The antibody Fv covered a surface of helices, strands and loops, with several exposed acidic side chains, on a bacterial protein of the glyoxalase/bleomycin resistance/extradiol dioxygenase family. All structures and binding effects described here were computed, not measured.

Target: MLHHVSFGVADIERSAAFYDAVLGALGYVRVWEDLRPNEPDQAVGYGLPGGGDKFTLKLRDERARSPGAGFHLAFAAPSRQAVSQFHQAALAHGGVDNGGPGLRAHYGPTYFAAFVIDPDGHHIEAVCKSER

Starting Fv: VH: EVQLVQSGAEVKKPGESLKISCKGSGYTFTIFYIGWVRQMPGKGLEWMGIILPNSGFTRYSPSFQGQVTISADKSISTAYLQWSSLKASDTAMYYCARGGPMLRGFDFWGQGTLVTVSS VL: DIVMTQSPDSLAVSLGERATINCKSSQSLGPGVNGIYRLAWYQQKPGQPPKLLIYWASTRASGVPDRFSGSGSGTDFTLTISSLQAEDVAVYYCQQYQSSIYTFGQGTKVEIK

Predicted structure:
């Protein structure tokens, strides 16, 4: 369905440190990077180990960060514990709380999710749809 | 309180293998980087590399790439620095340190592990 | 790699006097968002591990006395000890962490004159 997504970020090192921690909690890793200090065209890609990138950070100017109201990206989490660790990692690394780990039964009886805002204002979620 | 406790001093011969450890406590170990820093006798600090324990992501200083292995066991909150074949020039103090949140540098340091390699 | 060069290699300062240590990077550390520079200062007392003093070039770490301050931008950074105390005898290191490849300066030894 979706092949990949990219976020424009103002500070690629800050965003990579944040997403290393929060996506690492979900089992995603950096799968490639193009980091050249002080250069404008830098990027970091995340995905499953051994796979291609599904989520990419791209260094951009501050005007093109979040699309605005209603924008939201949810990451698949392998477990409810991973959802909780995603939330904890985000808060530890400069994210803003936007909904603690818990069931959202109106989305489904096993829908367990957490919501945060990243350092550039992107609304993100981790969701697990299983009991475990 | 955040603590990093390293394994004890080592006396080794050239060609032997070695794995030293750094155990973190008082914080969520898996979501912070652990760095390794070498200090040769009477010399300054040298960054060797970092690991993020939850993903296993590592990055090495170019000077240490291929010379050491950095790893972690998140189930016991421990990071490792490992040599397959020690050299006399590996004689040094080795520190582990935690990368602080939001790129705040190395905010907590282990006590150090002295490694002596001599024939 | 970004090379970090400290000056002087050593200095002797009388108790209560100002100590100034310079650190120069081989390329701009460049401000991040809100002018943040990824430069840290560490203190290493004899026989002890290093201790973080300053991060983001000018932000004092928790528990660090007010006499320690950091300043600078671009390629030129300074650690200042406004009134040297006996317990400040140590080697001081700057470090850049602009990218995932970190580098330390060579160190500056501070002694009591």
């Amino acid at each position: 369905m979706l092949h990949h997504v990219s976020f424009g970020v103002a500070d690629i090192e800050r965003s990579a440190a944040f997403y290393d921690a929060v996506l690492g909690a979900l089992g995603y890793v950096r799968v490639w990077e193009d980091l050249r200090p002080n250069e404008p065209d830098q990027a970091v890609g995340y995905g499953l180990p051994g796979g291609g990138d599904k989520f990419t950070l791209k260094l951009r100017d501050e005007r093109a960060r979040s699309p605005g109201a209603g924008f939201h990206l949810a990451f698949a989490a392998p477990s409810r514990q991973a959802v909780s660790q995603f939330h904890q990692a985000a808060l530890a690394h400069g994210g803003v709380d936007n909904g603690g780990p818990g069931l959202r039964a109106h989305y489904g009886p096993t829908y367990f999710a957490a919501f945060v805002i990243d350092p550039d204002g992107h609304h993100i979620e981790a969701v697990c749809k299983s009991e475990r | 309180e955040v603590q990093l406790v390293q394994s004890g001093a080592e006396v080794k011969k050239p060609g032997e293998s070695l794995k030293i450890s750094c155990k973190g406590s008082g914080y969520t170990f898996t979501i912070f980087y652990i760095g390794w820093v070498r200090q040769m006798p009477g010399k300054g600090l040298e960054w060797m590399g970092i690991i993020l324990p939850n993903s296993g992501f590592t990055r090495y200083s170019p000077s240490f790439q291929g010379q050491v292995t950095i790893s972690a066991d998140k189930s016991i909150s421990t990071a490792y620095l490992q040599w397959s074949s020690l050299k006399a020039s590996d004689t040094a103090m080795y520190y582990c340190a935690r990368g602080g949140p939001m790129l705040r540098g190395f905010d907590f340091w282990g006590q150090g592990t002295l490694v002596t390699v001599s024939s | 790699d970004i090379v970090m060069t400290q000056s002087p290699d050593s200095l002797a300062v009388s108790l209560g006097e100002r100590a100034t240590i310079n650190c120069k990077s081989s390329q701009s550390l460049g401000p991040g968002v809100n002018g943040i520079y990824r430069l840290a200062w560490y203190q290493q007392k004899p026989g002890q591990p290093p201790k973080l003093l300053i991060y983001w070039a000018s932000t004092r770490a928790s528990g660090v006395p007010d006499r320690f301050s950091g300043s600078g931008s671009g390629t030129d950074f300074t650690l200042t000890i406004s009134s040297l105390q006996a317990e400040d005898v140590a080697v001081y290191y700057c470090q850049q962490y602009q990218s995932s490849i970190y580098t330390f300066g060579q160190g500056t030894k501070v002694e009591i004159k």

Numbering is sequential along each chain. Binder residues are marked VH or VL, and unmarked residues belong to the target. Each mutant was made from and compared with the reference, the best design up to that point.

## Mutant 1

With VH I31F and Y33K and VL Y97R and S100G, the predicted interface became much weaker. In CDR-H1, VH F31 extended the isoleucine's packing to Q85, but nearby VH T28 lost Q88. VH K33 replaced a hydrogen bond to D20 with a salt bridge, while approaching the like-charged R30. The VL positions only grazed E13. No single cause could be assigned.

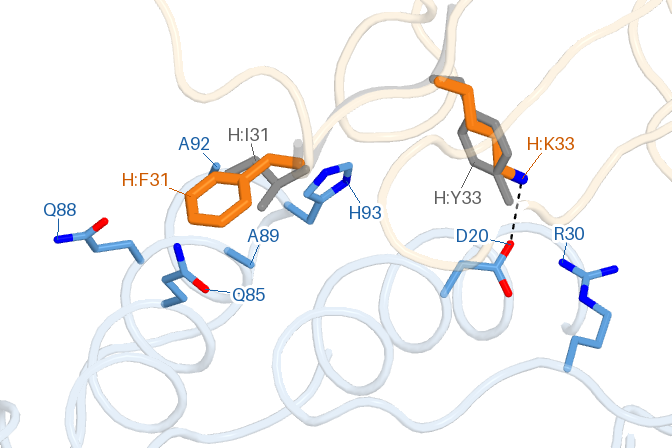
VH I31F and Y33K near D20, R30, Q85 and Q88, with old side chains gray, new ones orange and target residues blue. Throughout, dashed lines are the polar contacts of just the one model drawn; the text counts only contacts that most of the models share.

## Mutant 2

For VH S55F with VL Q27D and S99H, predicted affinity worsened sharply. VH S55 had lain lightly against G24, Y28 and V29, VL Q27 had brushed P37 and N38, and VL S99 had packed against P37. Larger rings may have crowded these sites, but the mutant could not be placed reliably on the target.

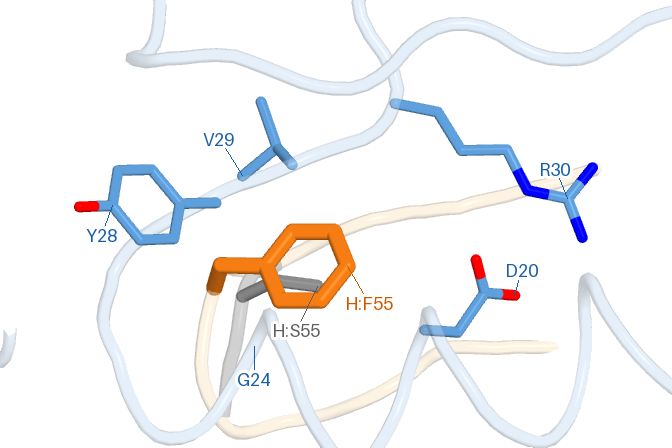
VH S55F near G24, Y28 and V29.

## Mutant 3

VH T30A and VL G30P improved modelled target engagement and were carried into the reference. In CDR-L1, VL P30 packed against P37 and N38, where glycine had only skimmed N38. Proline restricts the backbone and may have steadied this loop, in which VL V33 gained a backbone hydrogen bond to D11. VL S99 also bonded to E13. VH A30 made only slight contact with Q85, although neither mutation was tested alone.

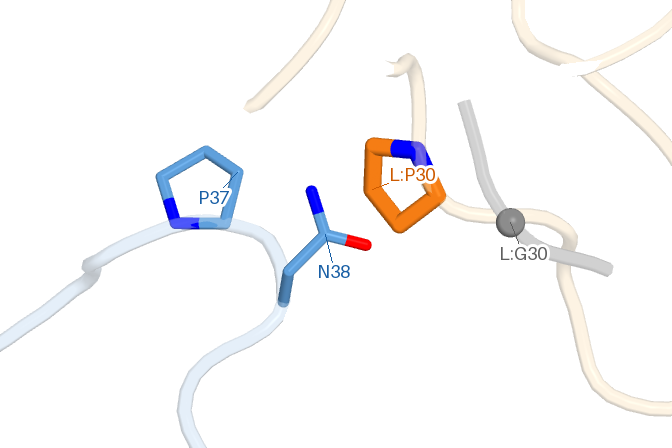
VL G30P beside P37 and N38.

## Mutant 4

The computed effect of VH T28D and VL S100Q on binding was strongly unfavorable. VH T28 had hydrogen-bonded and packed with Q88, while VL S100 had sat just within reach of E13 and R30. The added charge or length may have fitted poorly, but no dependable pose emerged to show this.

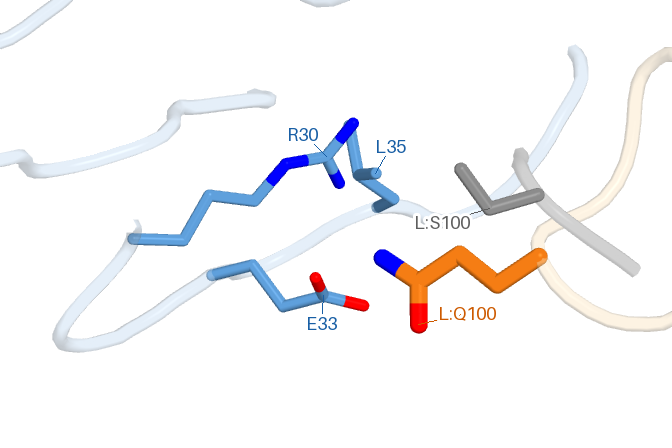
VL S100Q, laid onto the earlier design's pose, near R30, E33 and L35.

## Mutant 5

The Fv bearing VH N54G and L103G and VL R38Y was predicted to bind far less well than the reference. The glycines removed the hydrogen bond from VH N54 to the A21 backbone and the packing of VH L103 against E13 and A17. VL Y38 traded a salt bridge with D11 for a hydrogen bond and packing on D11 and E13. Loss of the VH side chains plausibly outweighed this new contact.

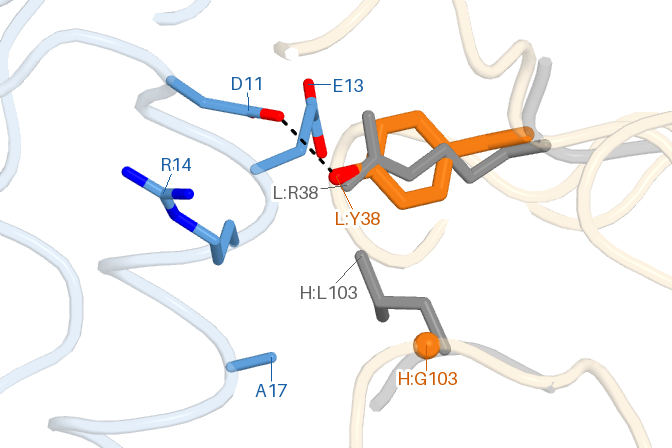
VL R38Y and VH L103G near D11, E13 and A17.

## Mutant 6

Under VH F57Y and P101G and VL R38Y, the modelled interface grew stronger, and this mutant became the reference. In CDR-H2, VH Y57 kept the ring packing on R30 and added hydrogen bonds to R30 and E33, as suits a hydroxyl among charged neighbors. VH G101, like the proline, hardly reached A92 and H93. VL Y38 made the same contacts as in mutant 5, which suggested that the glycines had caused that earlier decline.

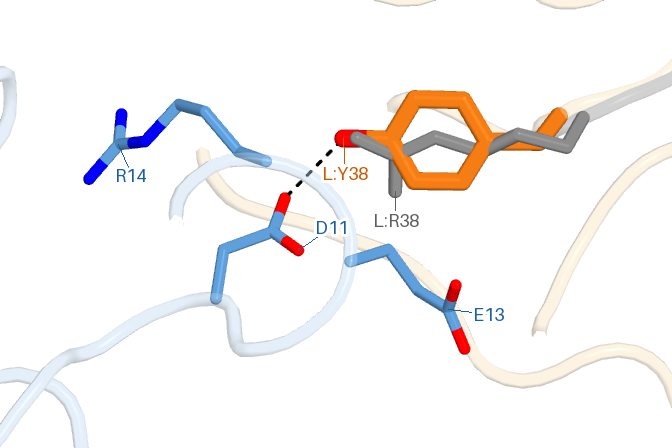
VL R38Y beside D11, E13 and R14.

## Mutant 7

For VH Y33G and S55R with VL L29I and S99N, predicted affinity fell. VH G33 gave up the tyrosine's hold on D20, and VL N99 lost the serine's side-chain hydrogen bond to E13 while keeping the backbone one. VH R55 packed on G24 and G27 instead of V29, and VL I29 lost a marginal contact with N38. Weaker pairing with the acidic residues was a likely contributor.

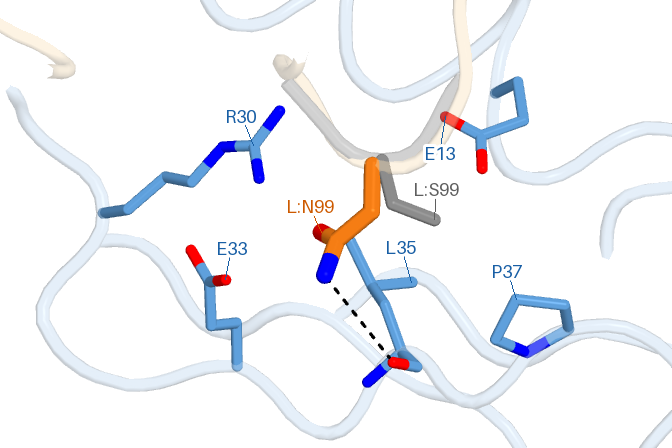
VL S99N near E13, L35 and P37.

## Mutant 8

VH T28I and Y33K with VL G32R left computed engagement comparable to the reference, which was retained. VH I28 packed against Q88, VH K33 formed a salt bridge with D20 close to R30, and VL R32 reached from CDR-L1 to pack on D11 and pair with E13. These gains may have been offset as VH Y57 lost E33, VH S55 lost V29 and VL P30 lost P37.

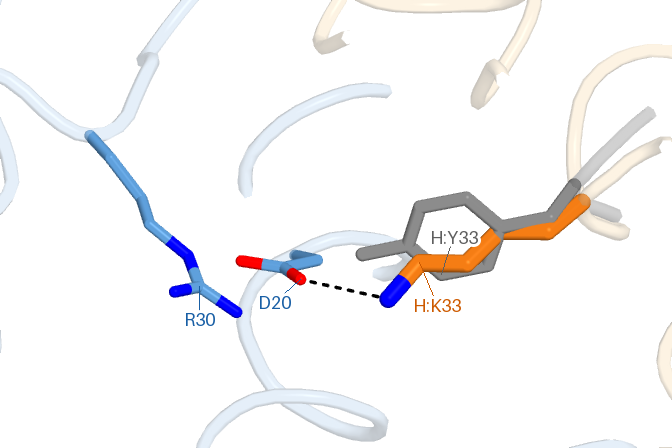
VH Y33K with D20 and R30.

## Mutant 9

The predicted effect of VH Y33K and G99A with VL P31R and G32R was favorable, and all were adopted into the reference. VH K33 both packed and formed a salt bridge with D20, still near R30. VL R32 now paired with D11 and packed on D11 and E13, while VL V33 reached E62. Positive charge plausibly suited this acidic patch, yet mutant 8 had carried VH K33 and VL R32 without benefit. VH A99 and VL R31 made no stable contacts, so any contribution from them was presumably indirect.

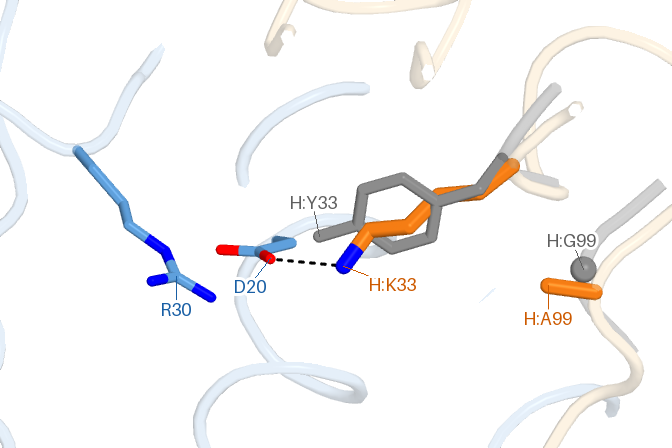
VH Y33K and G99A, shown with D20 and R30.

## Mutant 10

The Fv carrying VH L52V and L103M and VL S99R was expected to bind far less tightly than the reference. The shorter VH V52 scarcely reached D20, and VH M103 kept E13 but lost A17. In CDR-L3, VL R99 added contacts with the L35 backbone and P37 but lacked the serine's side-chain bond to E13. VL P30 also left P37 and N38, possibly displaced by the arginine.

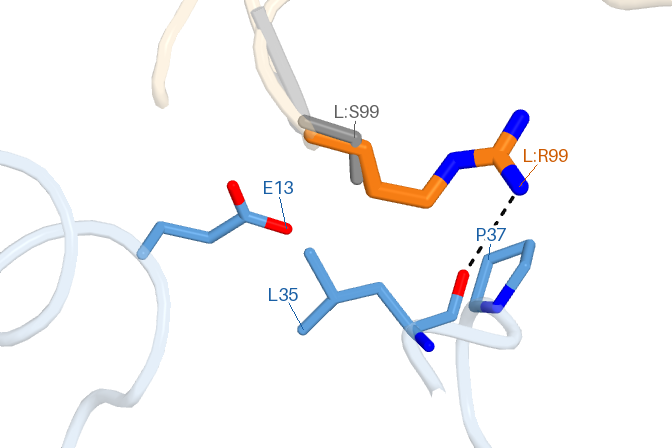
VL S99R near E13, L35 and P37.

## Mutant 11

With VH T28A, A30I and L52W, the predicted interface weakened. VH A28 could not retain the hydrogen bond to Q88, and VH I30 packed on Q85 as VH I31 lost it. VH W52 added a hydrogen bond to D20, but the salt bridge from VH K33 disappeared, suggesting competition for the same carboxylate.

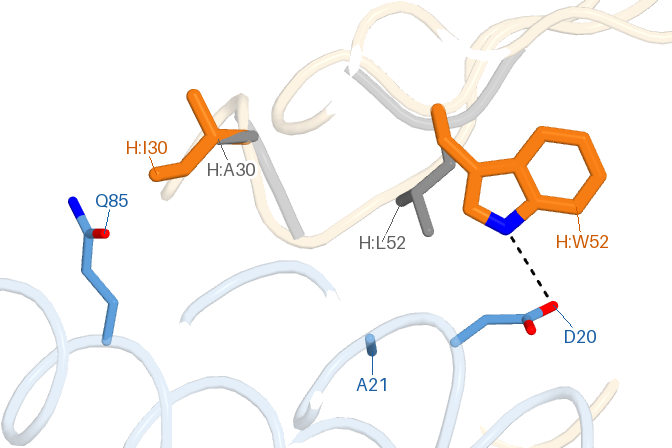
VH L52W and A30I near D20, A21 and Q85.

## Mutant 12

For VH F32V, L52M and Y57R with VL L29Q, computed affinity dropped steeply. VH F32 had packed on A92 and H93, VH L52 on D20 and VH Y57 on R30, while VL L29 had only grazed N38. Losing the rings and placing arginine near R30 may both have hurt, but the pose was too uncertain to assess new contacts.

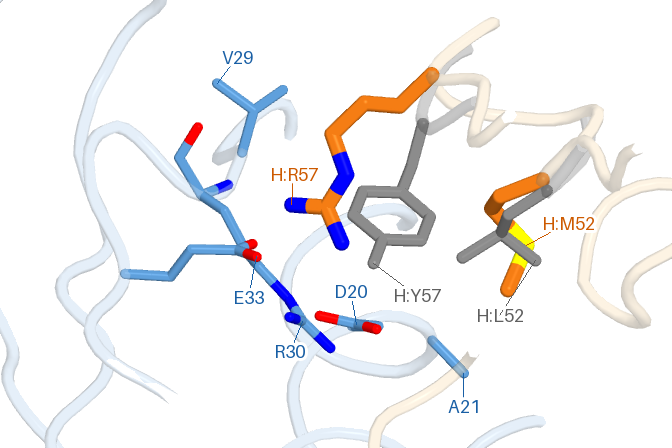
VH Y57R and L52M, laid onto the earlier design's pose, near D20, R30 and E33.

## Mutant 13

VH F32S and L52F with VL S28H greatly reduced modelled engagement. VH S32 lost the packing on A92 and retained only a trace of contact with H93. VH F52 spread from D20 to A21 and G24, and VL H28 added packing to its backbone bond with N38. These additions apparently did not compensate for the missing CDR-H1 ring, which mutant 12 had also lacked.

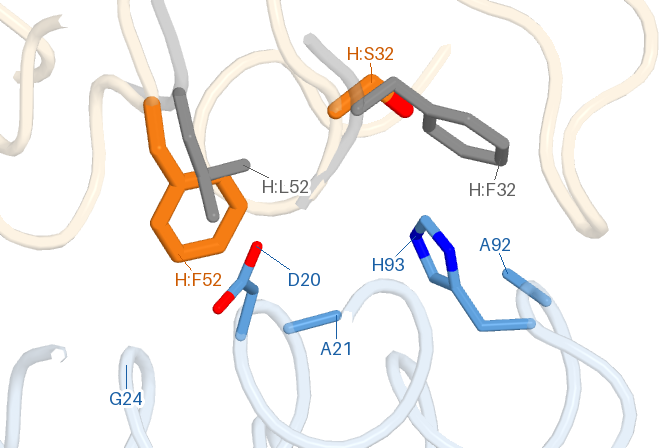
VH L52F and F32S near D20, A21, A92 and H93.

## Mutant 14

The predicted effect of VH L52D, Y57F and L103E with VL V33T was highly unfavorable. VH D52 made little contact with D20, and VH E103 kept A17 but left E13, both consistent with repulsion between carboxylates. Without its hydroxyl, VH F57 no longer held R30. VL T33 kept A10 but lost E62, and the hydrogen bond from VL Y38 to D11 also disappeared.

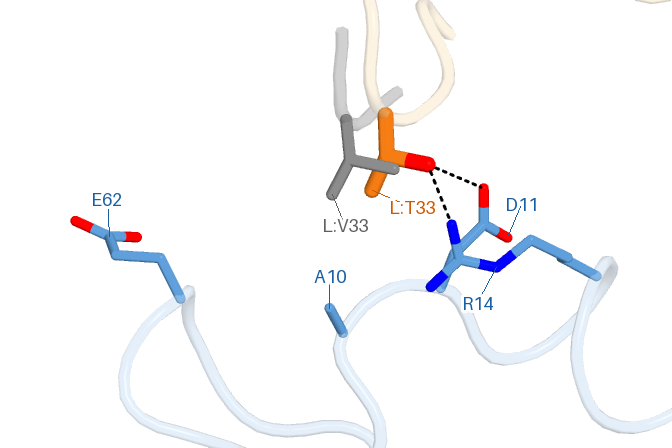
VL V33T near A10, D11 and E62.

## Final design and target preferences

Mutant 9 was the best overall, with a confidently modelled interface and far better predicted binding than the starting Fv. It carried VH T30A, Y33K, F57Y, G99A and P101G, and VL G30P, P31R, G32R and R38Y.

Final Fv: VH: EVQLVQSGAEVKKPGESLKISCKGSGYTFAIFKIGWVRQMPGKGLEWMGIILPNSGYTRYSPSFQGQVTISADKSISTAYLQWSSLKASDTAMYYCARAGGMLRGFDFWGQGTLVTVSS VL: DIVMTQSPDSLAVSLGERATINCKSSQSLPRRVNGIYYLAWYQQKPGQPPKLLIYWASTRASGVPDRFSGSGSGTDFTLTISSLQAEDVAVYYCQQYQSSIYTFGQGTKVEIK

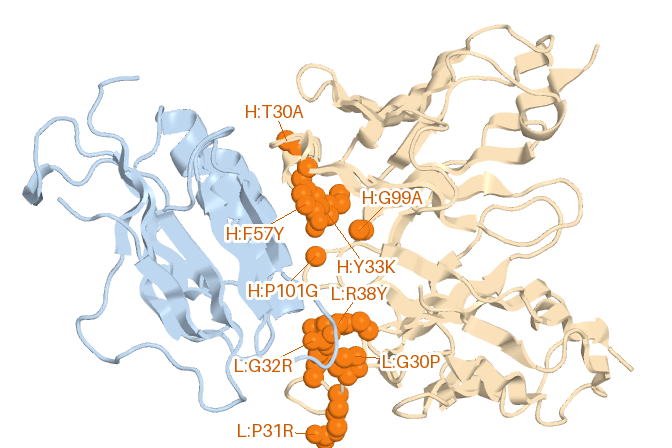
The final complex, with the target pale blue, the binder pale orange and side chains that differ from the start as orange spheres.

Because mutations were always combined, preferences at single positions remained inferences. The predictions favored hydrogen-bond donors and positive charge facing the acidic residues: VL R32, Y38 and S99 at D11 and E13, lysine or tyrosine at VH 33 against D20, and VH R59 at E33. They also favored VH Y57 at R30, VH N54 at the A21 backbone and VL P30 against P37 and N38. Nonpolar packing came from VH I31, F32 and M102 between Q85 and G94, VH L52 at D20, and VH L103 at E13 and A17.

The predictions disfavored mutants that replaced either leucine, shrank VH F32, enlarged VL S99 or VH S55, stripped contacting side chains to glycine, or placed carboxylates opposite D20 and E13.